# Designing an antibody Fv against a cyanobacterial phosphatase

The target is a phosphatase from Cyanophyceae, possibly a single domain of it: MAQIYNFLQLEDDIATAGQPTEAQFAAIQAAGYHVVINLAPPSSTNALPNEQALVEAQGMTYVHIPVLWEEPTLADVQQFFGILQAYAETPVFIHCAKNMRVSAFMYLYRRLCEGVDETVAKRALHAMWVPNDRWQTFIEQVVQYYQQH

The starting design, with heavy (H:) and light (L:) chains numbered sequentially and target residues left unprefixed, is: VH: EVQLQESGPSLVKPSQTLSLTCSVTGDSIKVNLWSWIRKFPGNKLEYMGYIISSGETDYHPSLKSRISITRDTSKNQYYLQLNSVTTEDTATYYCASNLLDVWGAGTTVTVSS VL: DIVLTQSPATLSVTPGDSVSLSCRASQSVRSYLHWYQQKSHESPRLLIKYRSTLASGIPSRFSGSGSGTDFTLSINSVETEDFGMYFCQQERSAPLTFGGGTKLEIK

Predicted complex (target, then binder):
């Protein structure tokens, strides 16, 4: 598990990473994960063309929420929150290309859905990367939306 | 393999500034999160603060007026500065990586006349 | 600040005994509770992260459980190398806080 690119476990049942290799999905299953969520679009670096088939061959559930690097949306976040809430009692493995999209989306989930303090949620995000201007603006827009609705 | 080592004086006089260095090997301090923690006599642990990849810091509220965490990426070191120390700052000081999964060996600092 | 209260302060046991160490939070920390071991003259060592996940290299005789405000570290069949201090730590709210510790000592 720790050998997967940019691996970080954030919660008891939630692990995050960059793009796994084809061979690494067996290790993910063996570690007890039942659901794989991929936020990388098919055009992203090192994307696996048949990832759904690879994941399902291990007996795991595959969920694909392609998030455009240049244009993440509130709808992407809402879909992501819905999927995590539907699998709240299930070990979930979440990845994109480099754990940058995922770490930003998990920051939003932990802060907005689980009530983790902003400063604490930010530690895990900033351990992975400091969001660029586009992603920081996006994050702030999502936070403002949820704080007003 | 990431390793951290604290260095600095073992004795500091009251009202002076405590300055410590954490030397990091096996990883670059340009990425991730780097922390300072202290353990008082009597086994009380206190999280003091951290510095991240951008150079931004966050500090324990009780220390905010006296603490500074800085870094030198060319030396792969980060630093603790604690101003205006008192005998109540006597503790073992640790540096630690990321989400507190790797700790330095610790350095004991006594504040005494 | 979230206060973590550990009990008992000292626990005296014979090697081979099974033990449970308690950590109680002043408000819910959900699953954001970690456990550390510190032996004499050593730095703290991460044992359990996020309530129940064993850190890398930690023996399976250690386990974590609990929820919200009440957490337990369990050691099944204590070995002589297990004696030392045990601390819980919360990662739900700033400032990050530690419990006062439990000393595990030989009876």
């Amino acid at each position: 598990m720790a050998q997967i690119y940019n691996f970080l476990q954030l919660e008891d049942d939630i692990a995050t990473a960059g793009q796994p290799t084809e061979a690494q999905f067996a290790a993910i299953q063996a570690a007890g994960y039942h659901v794989v969520i991929n936020l990388a679009p098919p055009s992203s670096t090192n994307a696996l063309p048949n990832e759904q088939a690879l994941v399902e061959a291990q007996g795991m559930t595959y969920v694909h929420i392609p998030v455009l690097w240049e244009e993440p949306t509130l709808a992407d976040v809402q879909q992501f929150f819905g999927i995590l809430q539907a699998y709240a009692e299930t070990p979930v493995f979440i990845h994109c290309a480099k754990n940058m999209r995922v770490s930003a989306f998990m920051y939003l989930y932990r802060r907005l859905c689980e009530g983790v303090d902003e400063t604490v949620a930010k530690r895990a995000l900033h351990a992975m990367w400091v969001p660029n201007d586009r992603w920081q603006t996006f994050i702030e827009q999502v936070v403002q939306y949820y704080q007003q609705h | 393999e990431v390793q951290l080592q604290e260095s600095g004086p073992s004795l500091v006089k009251p009202s002076q500034t405590l300055s410590l260095t954490c030397s990091v090997t096996g990883d670059s301090i340009k990425v991730n999160l780097w922390s300072w923690i202290r353990k008082f006599p009597g086994n009380k642990l206190e999280y003091m603060g951290y510095i991240i990849s951008s150079g931004e810091t966050d500090y324990h509220p009780s220390l905010k007026s006296r603490i500074s965490i800085t870094r030198d990426t060319s030396k792969n070191q980060y630093y603790l500065q604690l101003n205006s120390v008192t005998t109540e700052d006597t503790a073992t000081y640790y540096c630690a990586s990321n989400l507190l999964d790797v700790w330095g060996a610790g350095t004991t600092v006594t504040v005494s006349s | 600040d979230i206060v973590l209260t550990q009990s008992p302060a000292t626990l005296s046991v014979t090697p081979g005994d099974s033990v449970s160490l308690s950590c109680r939070a002043s408000q819910s920390v959900r699953s954001y509770l970690h456990w550390y071991q510190q032996k004499s003259h050593e730095s703290p060592r991460l044992l359990i992260k996020y309530r129940s996940t064993l850190a890398s290299g930690i023996p399976s005789r250690f386990s974590g459980s609990g929820s919200g405000t009440d957490f337990t570290l369990s050691i099944n069949s204590v070995e002589t190398e297990d004696f030392g201090m045990y601390f819980c730590q919360q990662e739900r709210s700033a400032p990050l806080t530690f419990g006062g510790g439990t000393k595990l000592e030989i009876k």

All structures and effects on binding here are computed predictions, and none has been tested experimentally.

1. What does H:S53W/L:S52N do to complex formation? Prediction: it is disfavoured, so the starting design remains the current lead. Beforehand, H:S53 only grazes V130, while L:S52 hydrogen-bonds to D12. The variant cannot be placed reliably on the target, so its contacts offer no explanation.

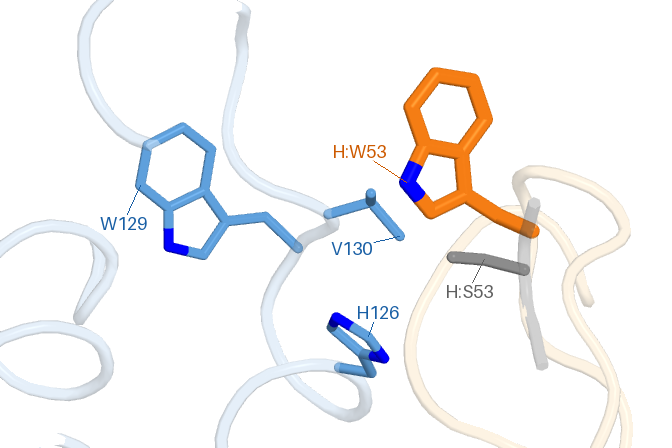
H:S53W near target H126, W129 and V130, with the old side chain in gray, the new one in orange and target residues in blue. Only one of the repeated predictions is pictured each time, with dashes for its possible hydrogen bonds; the text counts only contacts that most of the models share.

2. Is L:T53S/L:S93H a gain or a loss for binding? Prediction: seemingly a large gain, and this becomes the current lead. In CDR-L2, threonine merely rests against Q9, whereas serine hydrogen-bonds to it. In CDR-L3, histidine turns a faint contact with D117 into packing and a hydrogen bond. Either polar pairing could help, although L:Y32 loses touch with R110.

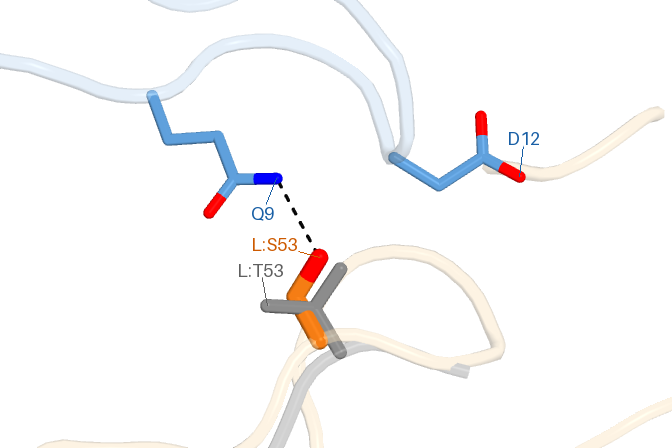
L:T53S beside target Q9 and D12.

3. Would L:S31K/L:R92Y help or hurt binding? Prediction: it helps, and both mutations are carried forward. L:S31 has no lasting contact, but lysine forms salt bridges with E11 and D13, a natural match for this acidic stretch. L:Y92 preserves the arginine's contacts along E114 to D117. The lysine is the more visible explanation, though neither mutation is tested alone.

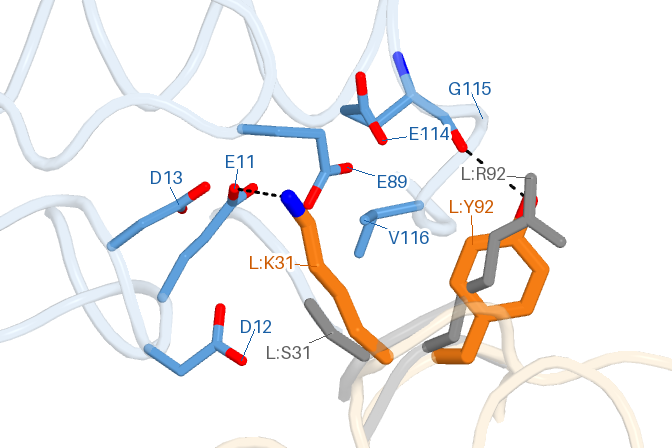
L:S31K and L:R92Y with target E11, D12, D13 and E114 to V116.

4. Is H:S54E/H:E56V an improvement or a regression from the current lead? Prediction: a regression. Glutamate at H:54 touches V130 just as serine does, and H:56 makes no consistent contact as either residue. Elsewhere, H:N98 lets go of R123 and A127, but the mutated sites themselves give no clear reason.

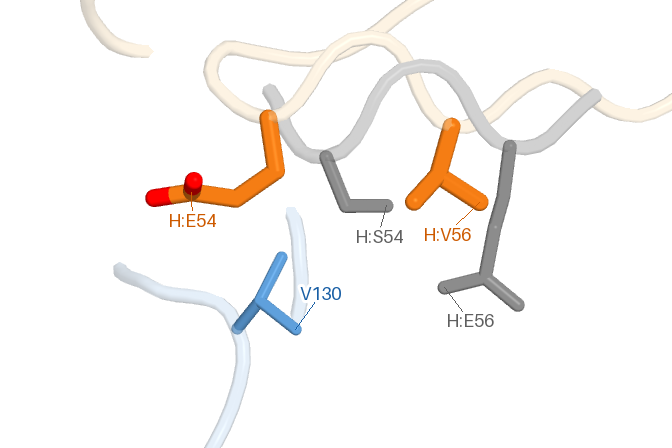
H:S54E and H:E56V with target V130.

5. If we make H:D58M/L:Y50L, do we lose affinity? Prediction: yes, it falls sharply. Methionine makes fuller contact with T119 than aspartate does. Leucine at L:50 still meets E11 and D12, but gives up the tyrosine's packing and backbone hydrogen bond at L10. A smaller, purely nonpolar side chain may cover this strand less well.

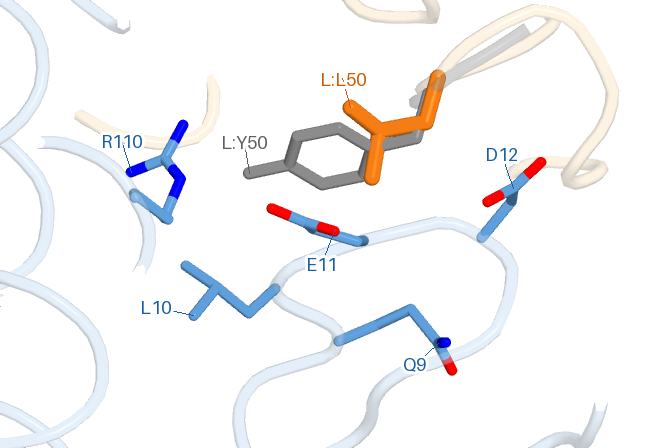
L:Y50L beside target Q9 to D12 and R110.

6. Should we expect H:L99F/H:L100K/L:Y50P to bind less well than the current lead? Prediction: yes, much less well. In CDR-H3, phenylalanine adds A127 to the leucine's contacts with R123 and A124, while H:K100 loses a faint touch on R123. Proline at L:50 abandons L10 and E11 and only brushes D12, plausibly the largest cost.

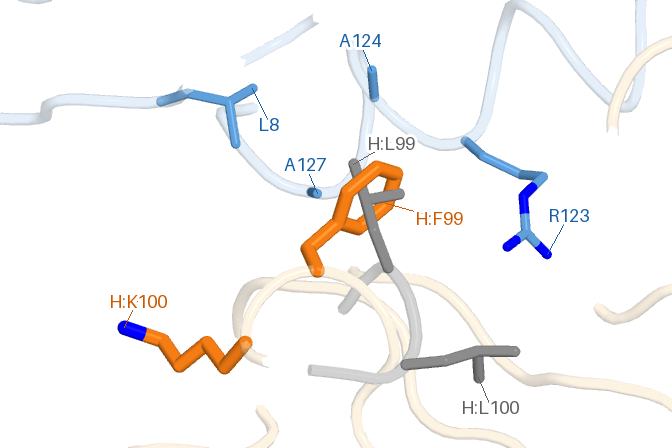
H:L99F and H:L100K near target L8, R123, A124 and A127.

7. How does H:S54E/L:S53V affect complex formation? Prediction: it is strongly disfavoured. H:54 again keeps its V130 contact. Valine at L:53 sits against Q9 and D12 but has no hydroxyl to preserve the serine's hydrogen bond to Q9. A hydrophobic branch probably suits these polar neighbours poorly.

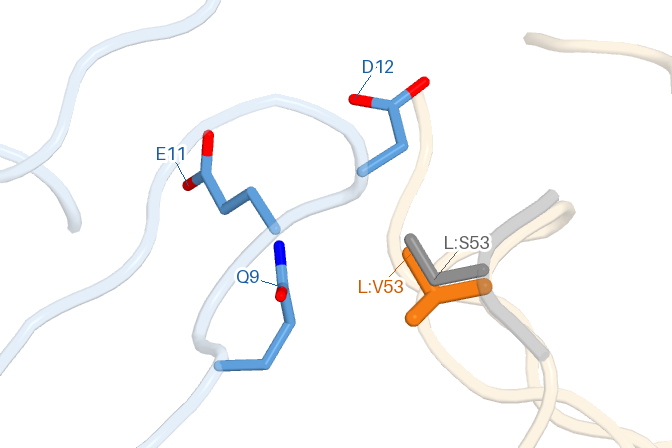
L:S53V beside target Q9, E11 and D12.

8. Does binding gain or lose from L:Y50F/L:L96I? Prediction: it appears to lose. Phenylalanine covers Q9 through D12 but lacks the tyrosine's hydrogen bond to the L10 backbone. Isoleucine keeps R123 but no longer reaches V120, and nearby L:H93 releases D117. Both mutations are conservative, yet each drops a contact that could matter.

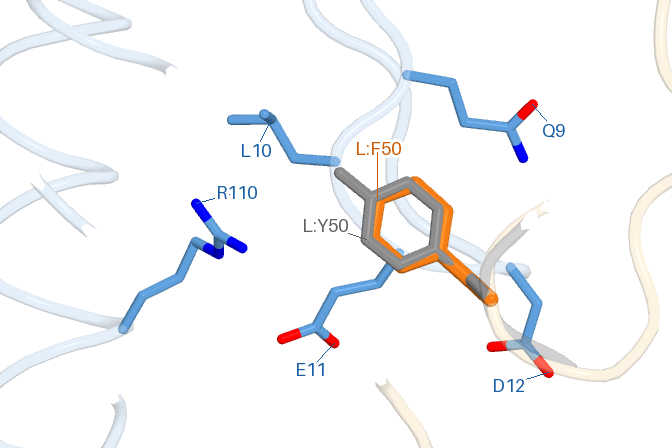
L:Y50F beside target Q9 to D12 and R110.

9. Would H:L33E/L:L96Y be a gain or a loss? Prediction: a large loss. Both leucines lie against R123, with H:L33 also meeting A127 and L:L96 meeting V120. The variant has no dependable modelled arrangement, so it is only a guess that added charge or bulk disrupts a snug fit on this helix.

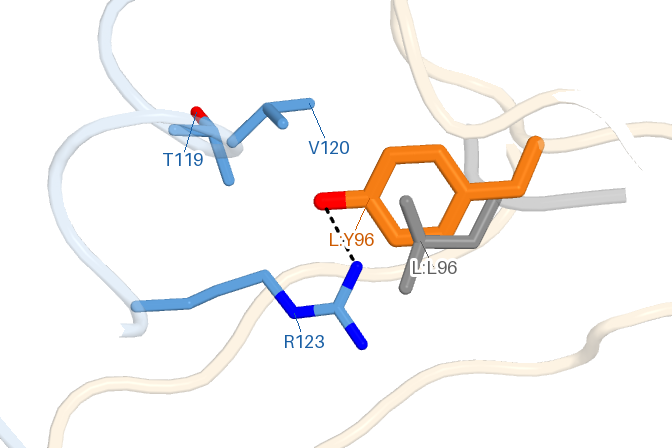
L:L96Y near target T119, V120 and R123.

10. Does H:N98R/L:Y50L improve on the current lead or fall behind? Prediction: it falls behind. Arginine keeps the H:98 backbone hydrogen bond to R123 but loses A127. This time leucine at L:50 spans Q9 through D12, though again without bonding to L10, and L:S52 loses its hydrogen bond to D12. Weaker polar anchoring may be responsible.

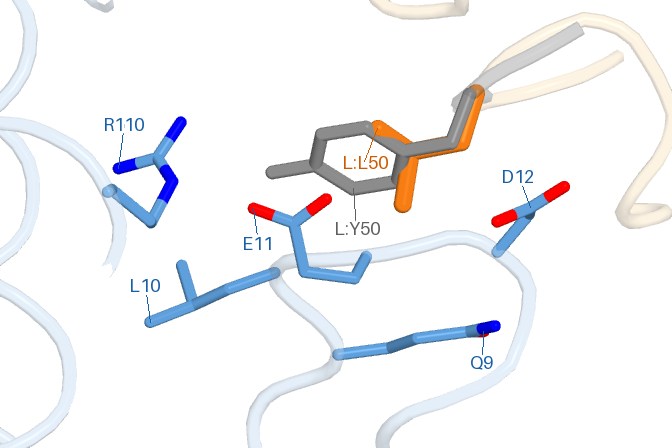
L:Y50L with target Q9 to D12 and R110.

11. Does H:D58L/L:Y32R/L:K49R cost affinity? Prediction: yes, a great deal. Leucine at H:58 settles against T119, and framework position L:49 stays marginal to Q9. Arginine at L:32 trades the tyrosine's hydrogen bond to E11 and packing against E11 and E114 for salt bridges to both. It also lands near the positive R110, so repulsion and the missing ring may outweigh those bridges.

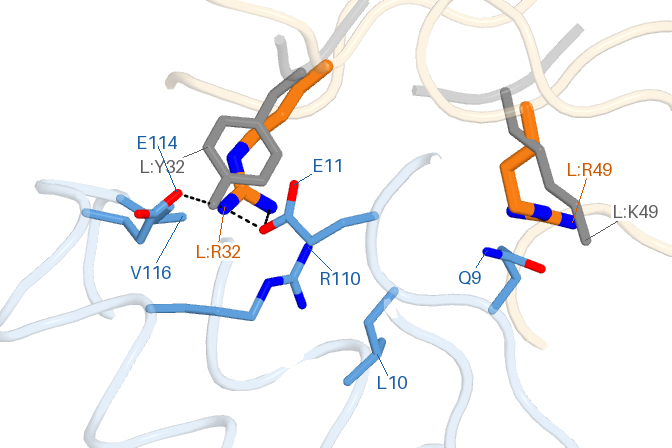
L:Y32R and L:K49R near target Q9, E11, R110, E114 and V116.

12. Is weaker binding expected from H:L99S/L:E91R? Prediction: yes, far weaker. In the current lead, H:L99 lies against R123 and A124, while L:E91 touches V120 and forms a salt bridge with R123. The variant yields no trustworthy complex, but shrinking the leucine and facing R123 with another positive charge are both plausible causes.

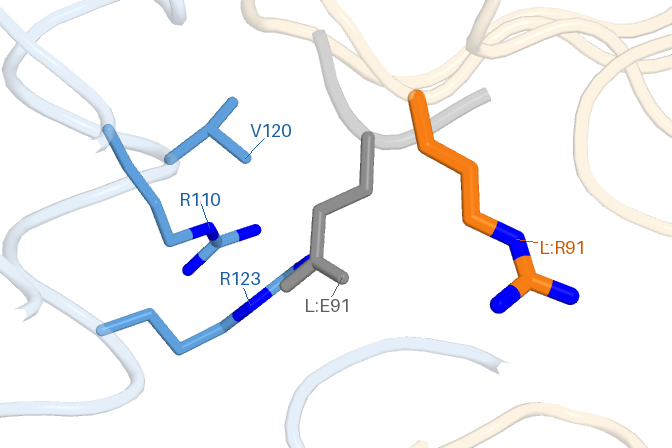
L:E91R near target R110, V120 and R123.

13. What happens to complex formation with H:I52V/L:E91D? Prediction: it is heavily disfavoured. Valine retains the isoleucine's contact with H126. Aspartate keeps the negative charge at L:91 but is one carbon shorter, and it loses both the R123 salt bridge and firm contact with V120. Reach seems to matter here as well as charge.

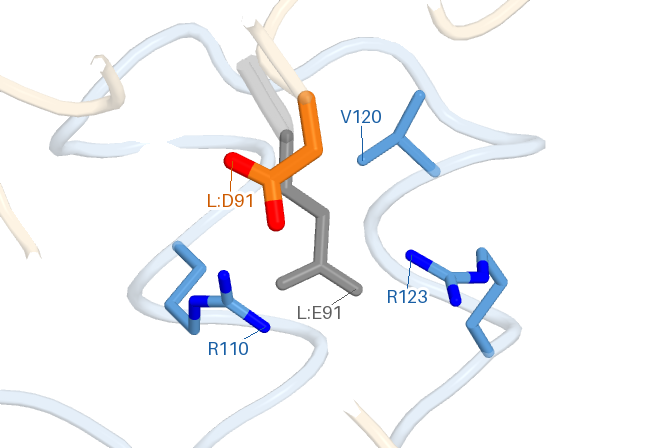
L:E91D near target R110, V120 and R123.

14. Is L:Y50R/L:S52Q a gain or a loss for binding? Prediction: seemingly a large loss. Arginine keeps the hydrogen bond to the L10 backbone and adds a salt bridge with D12, but stops packing against L10. Glutamine loses the serine's hydrogen bond to D12. Charge complementarity apparently cannot replace the close fit of a ring and a small hydroxyl.

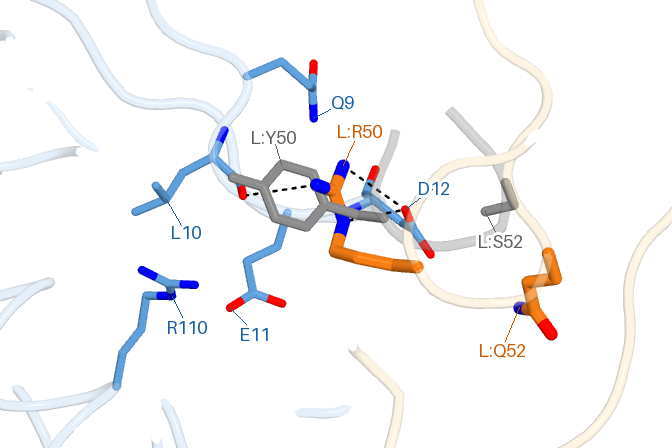
L:Y50R and L:S52Q beside target Q9 to D12 and R110.

15. Would H:I52D/H:S54K/L:Y92R help or hurt binding? Prediction: it hurts. Aspartate exchanges the isoleucine's H126 contact for a salt bridge with K122, and H:Y50 slips off R123. Lysine at H:54 still touches V130, and the restored L:R92 mirrors the tyrosine's contacts. Lost heavy-chain packing is a plausible cause, though the three mutations cannot be separated.

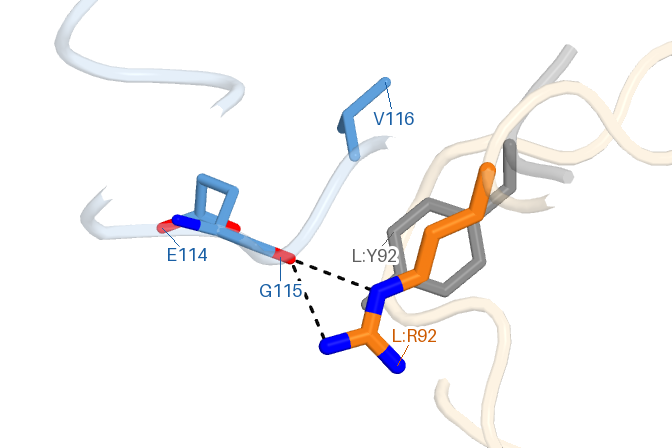
L:Y92R beside target E114, G115 and V116.

16. Is H:N98D/L:S53T an improvement or a regression? Prediction: a regression. Aspartate swaps the H:98 backbone hydrogen bond to R123 for a salt bridge, while neighbouring H:L99 shifts from R123 and A124 to A127. Threonine at L:53, as in the starting design, touches Q9 without hydrogen-bonding to it. Together with the valine result, this suggests an unbranched serine fits best.

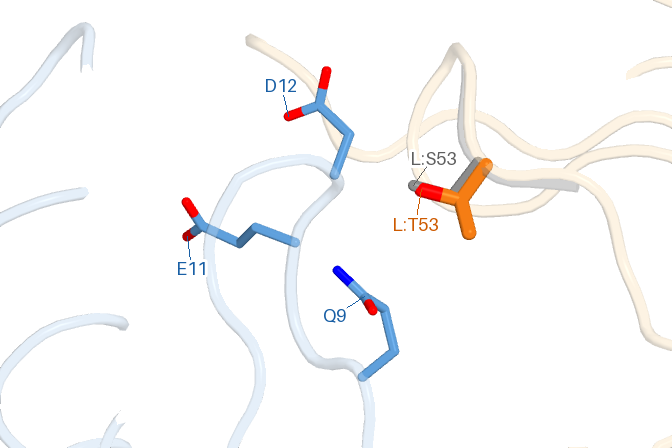
L:S53T beside target Q9, E11 and D12.

17. If we make H:I29S/H:S54E/L:H93S, do we lose affinity? Prediction: no, we gain it, and this becomes the current lead. H:29 has no stable target contact before or after, H:54 keeps V130, and serine at L:93 gives up the histidine's hold on D117. However, H:K30 now hydrogen-bonds to N6 and H:N32 to the A127 backbone. H:I29S may let CDR-H1 settle differently, an unproven idea that fits H:S54E also appearing in two losing designs.

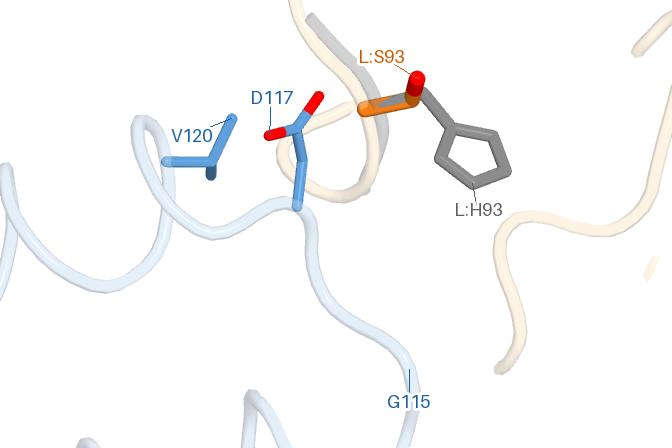
L:H93S near target G115, D117 and V120.

Design 17 is the best overall, with a confidently modelled interface and much better predicted binding than the start. It carries H:I29S/H:S54E/L:S31K/L:T53S/L:R92Y, with L:93 back to serine.

Its sequence is: VH: EVQLQESGPSLVKPSQTLSLTCSVTGDSSKVNLWSWIRKFPGNKLEYMGYIISEGETDYHPSLKSRISITRDTSKNQYYLQLNSVTTEDTATYYCASNLLDVWGAGTTVTVSS VL: DIVLTQSPATLSVTPGDSVSLSCRASQSVRKYLHWYQQKSHESPRLLIKYRSSLASGIPSRFSGSGSGTDFTLSINSVETEDFGMYFCQQEYSAPLTFGGGTKLEIK

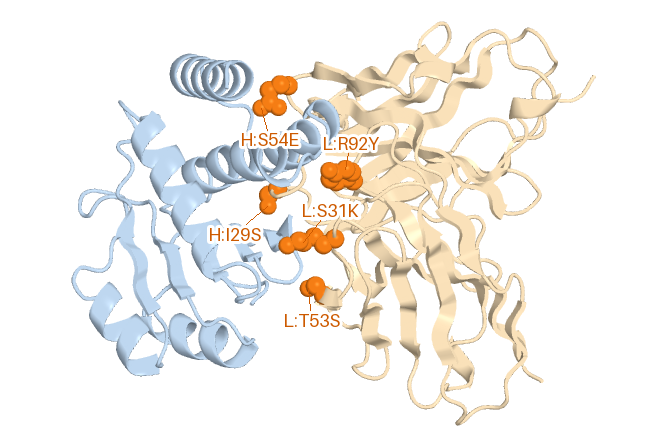
The whole final complex, with the target in pale blue, the binder in pale orange and side chains that differ from the start as orange spheres.

So what does this target want? Along Q9 to D13, the predictions favour lysine at L:31 for E11 and D13, tyrosines at L:32 and L:50 for broad packing and hydrogen bonds, and small serines at L:52 and L:53 for D12 and Q9. L:R51 keeps a salt bridge with D12. Around E114 to D117, backbone hydrogen bonds from L:92 and L:A94 help hold CDR-L3, and histidine at L:93 appears dispensable.

On the helix around R123, the predictions favour a full-length glutamate at L:91, surrounded by leucines at H:33, H:99 and L:96, with H:I52 against H126. CDR-H1 adds polar contacts to N6 and A127.

They argue against replacing L:Y50, shortening or reversing the charge at L:91, branching at L:53, placing arginine at L:32 near R110, and trading close packing for a new salt bridge. Since every design changes several residues, these preferences are inferences from combinations.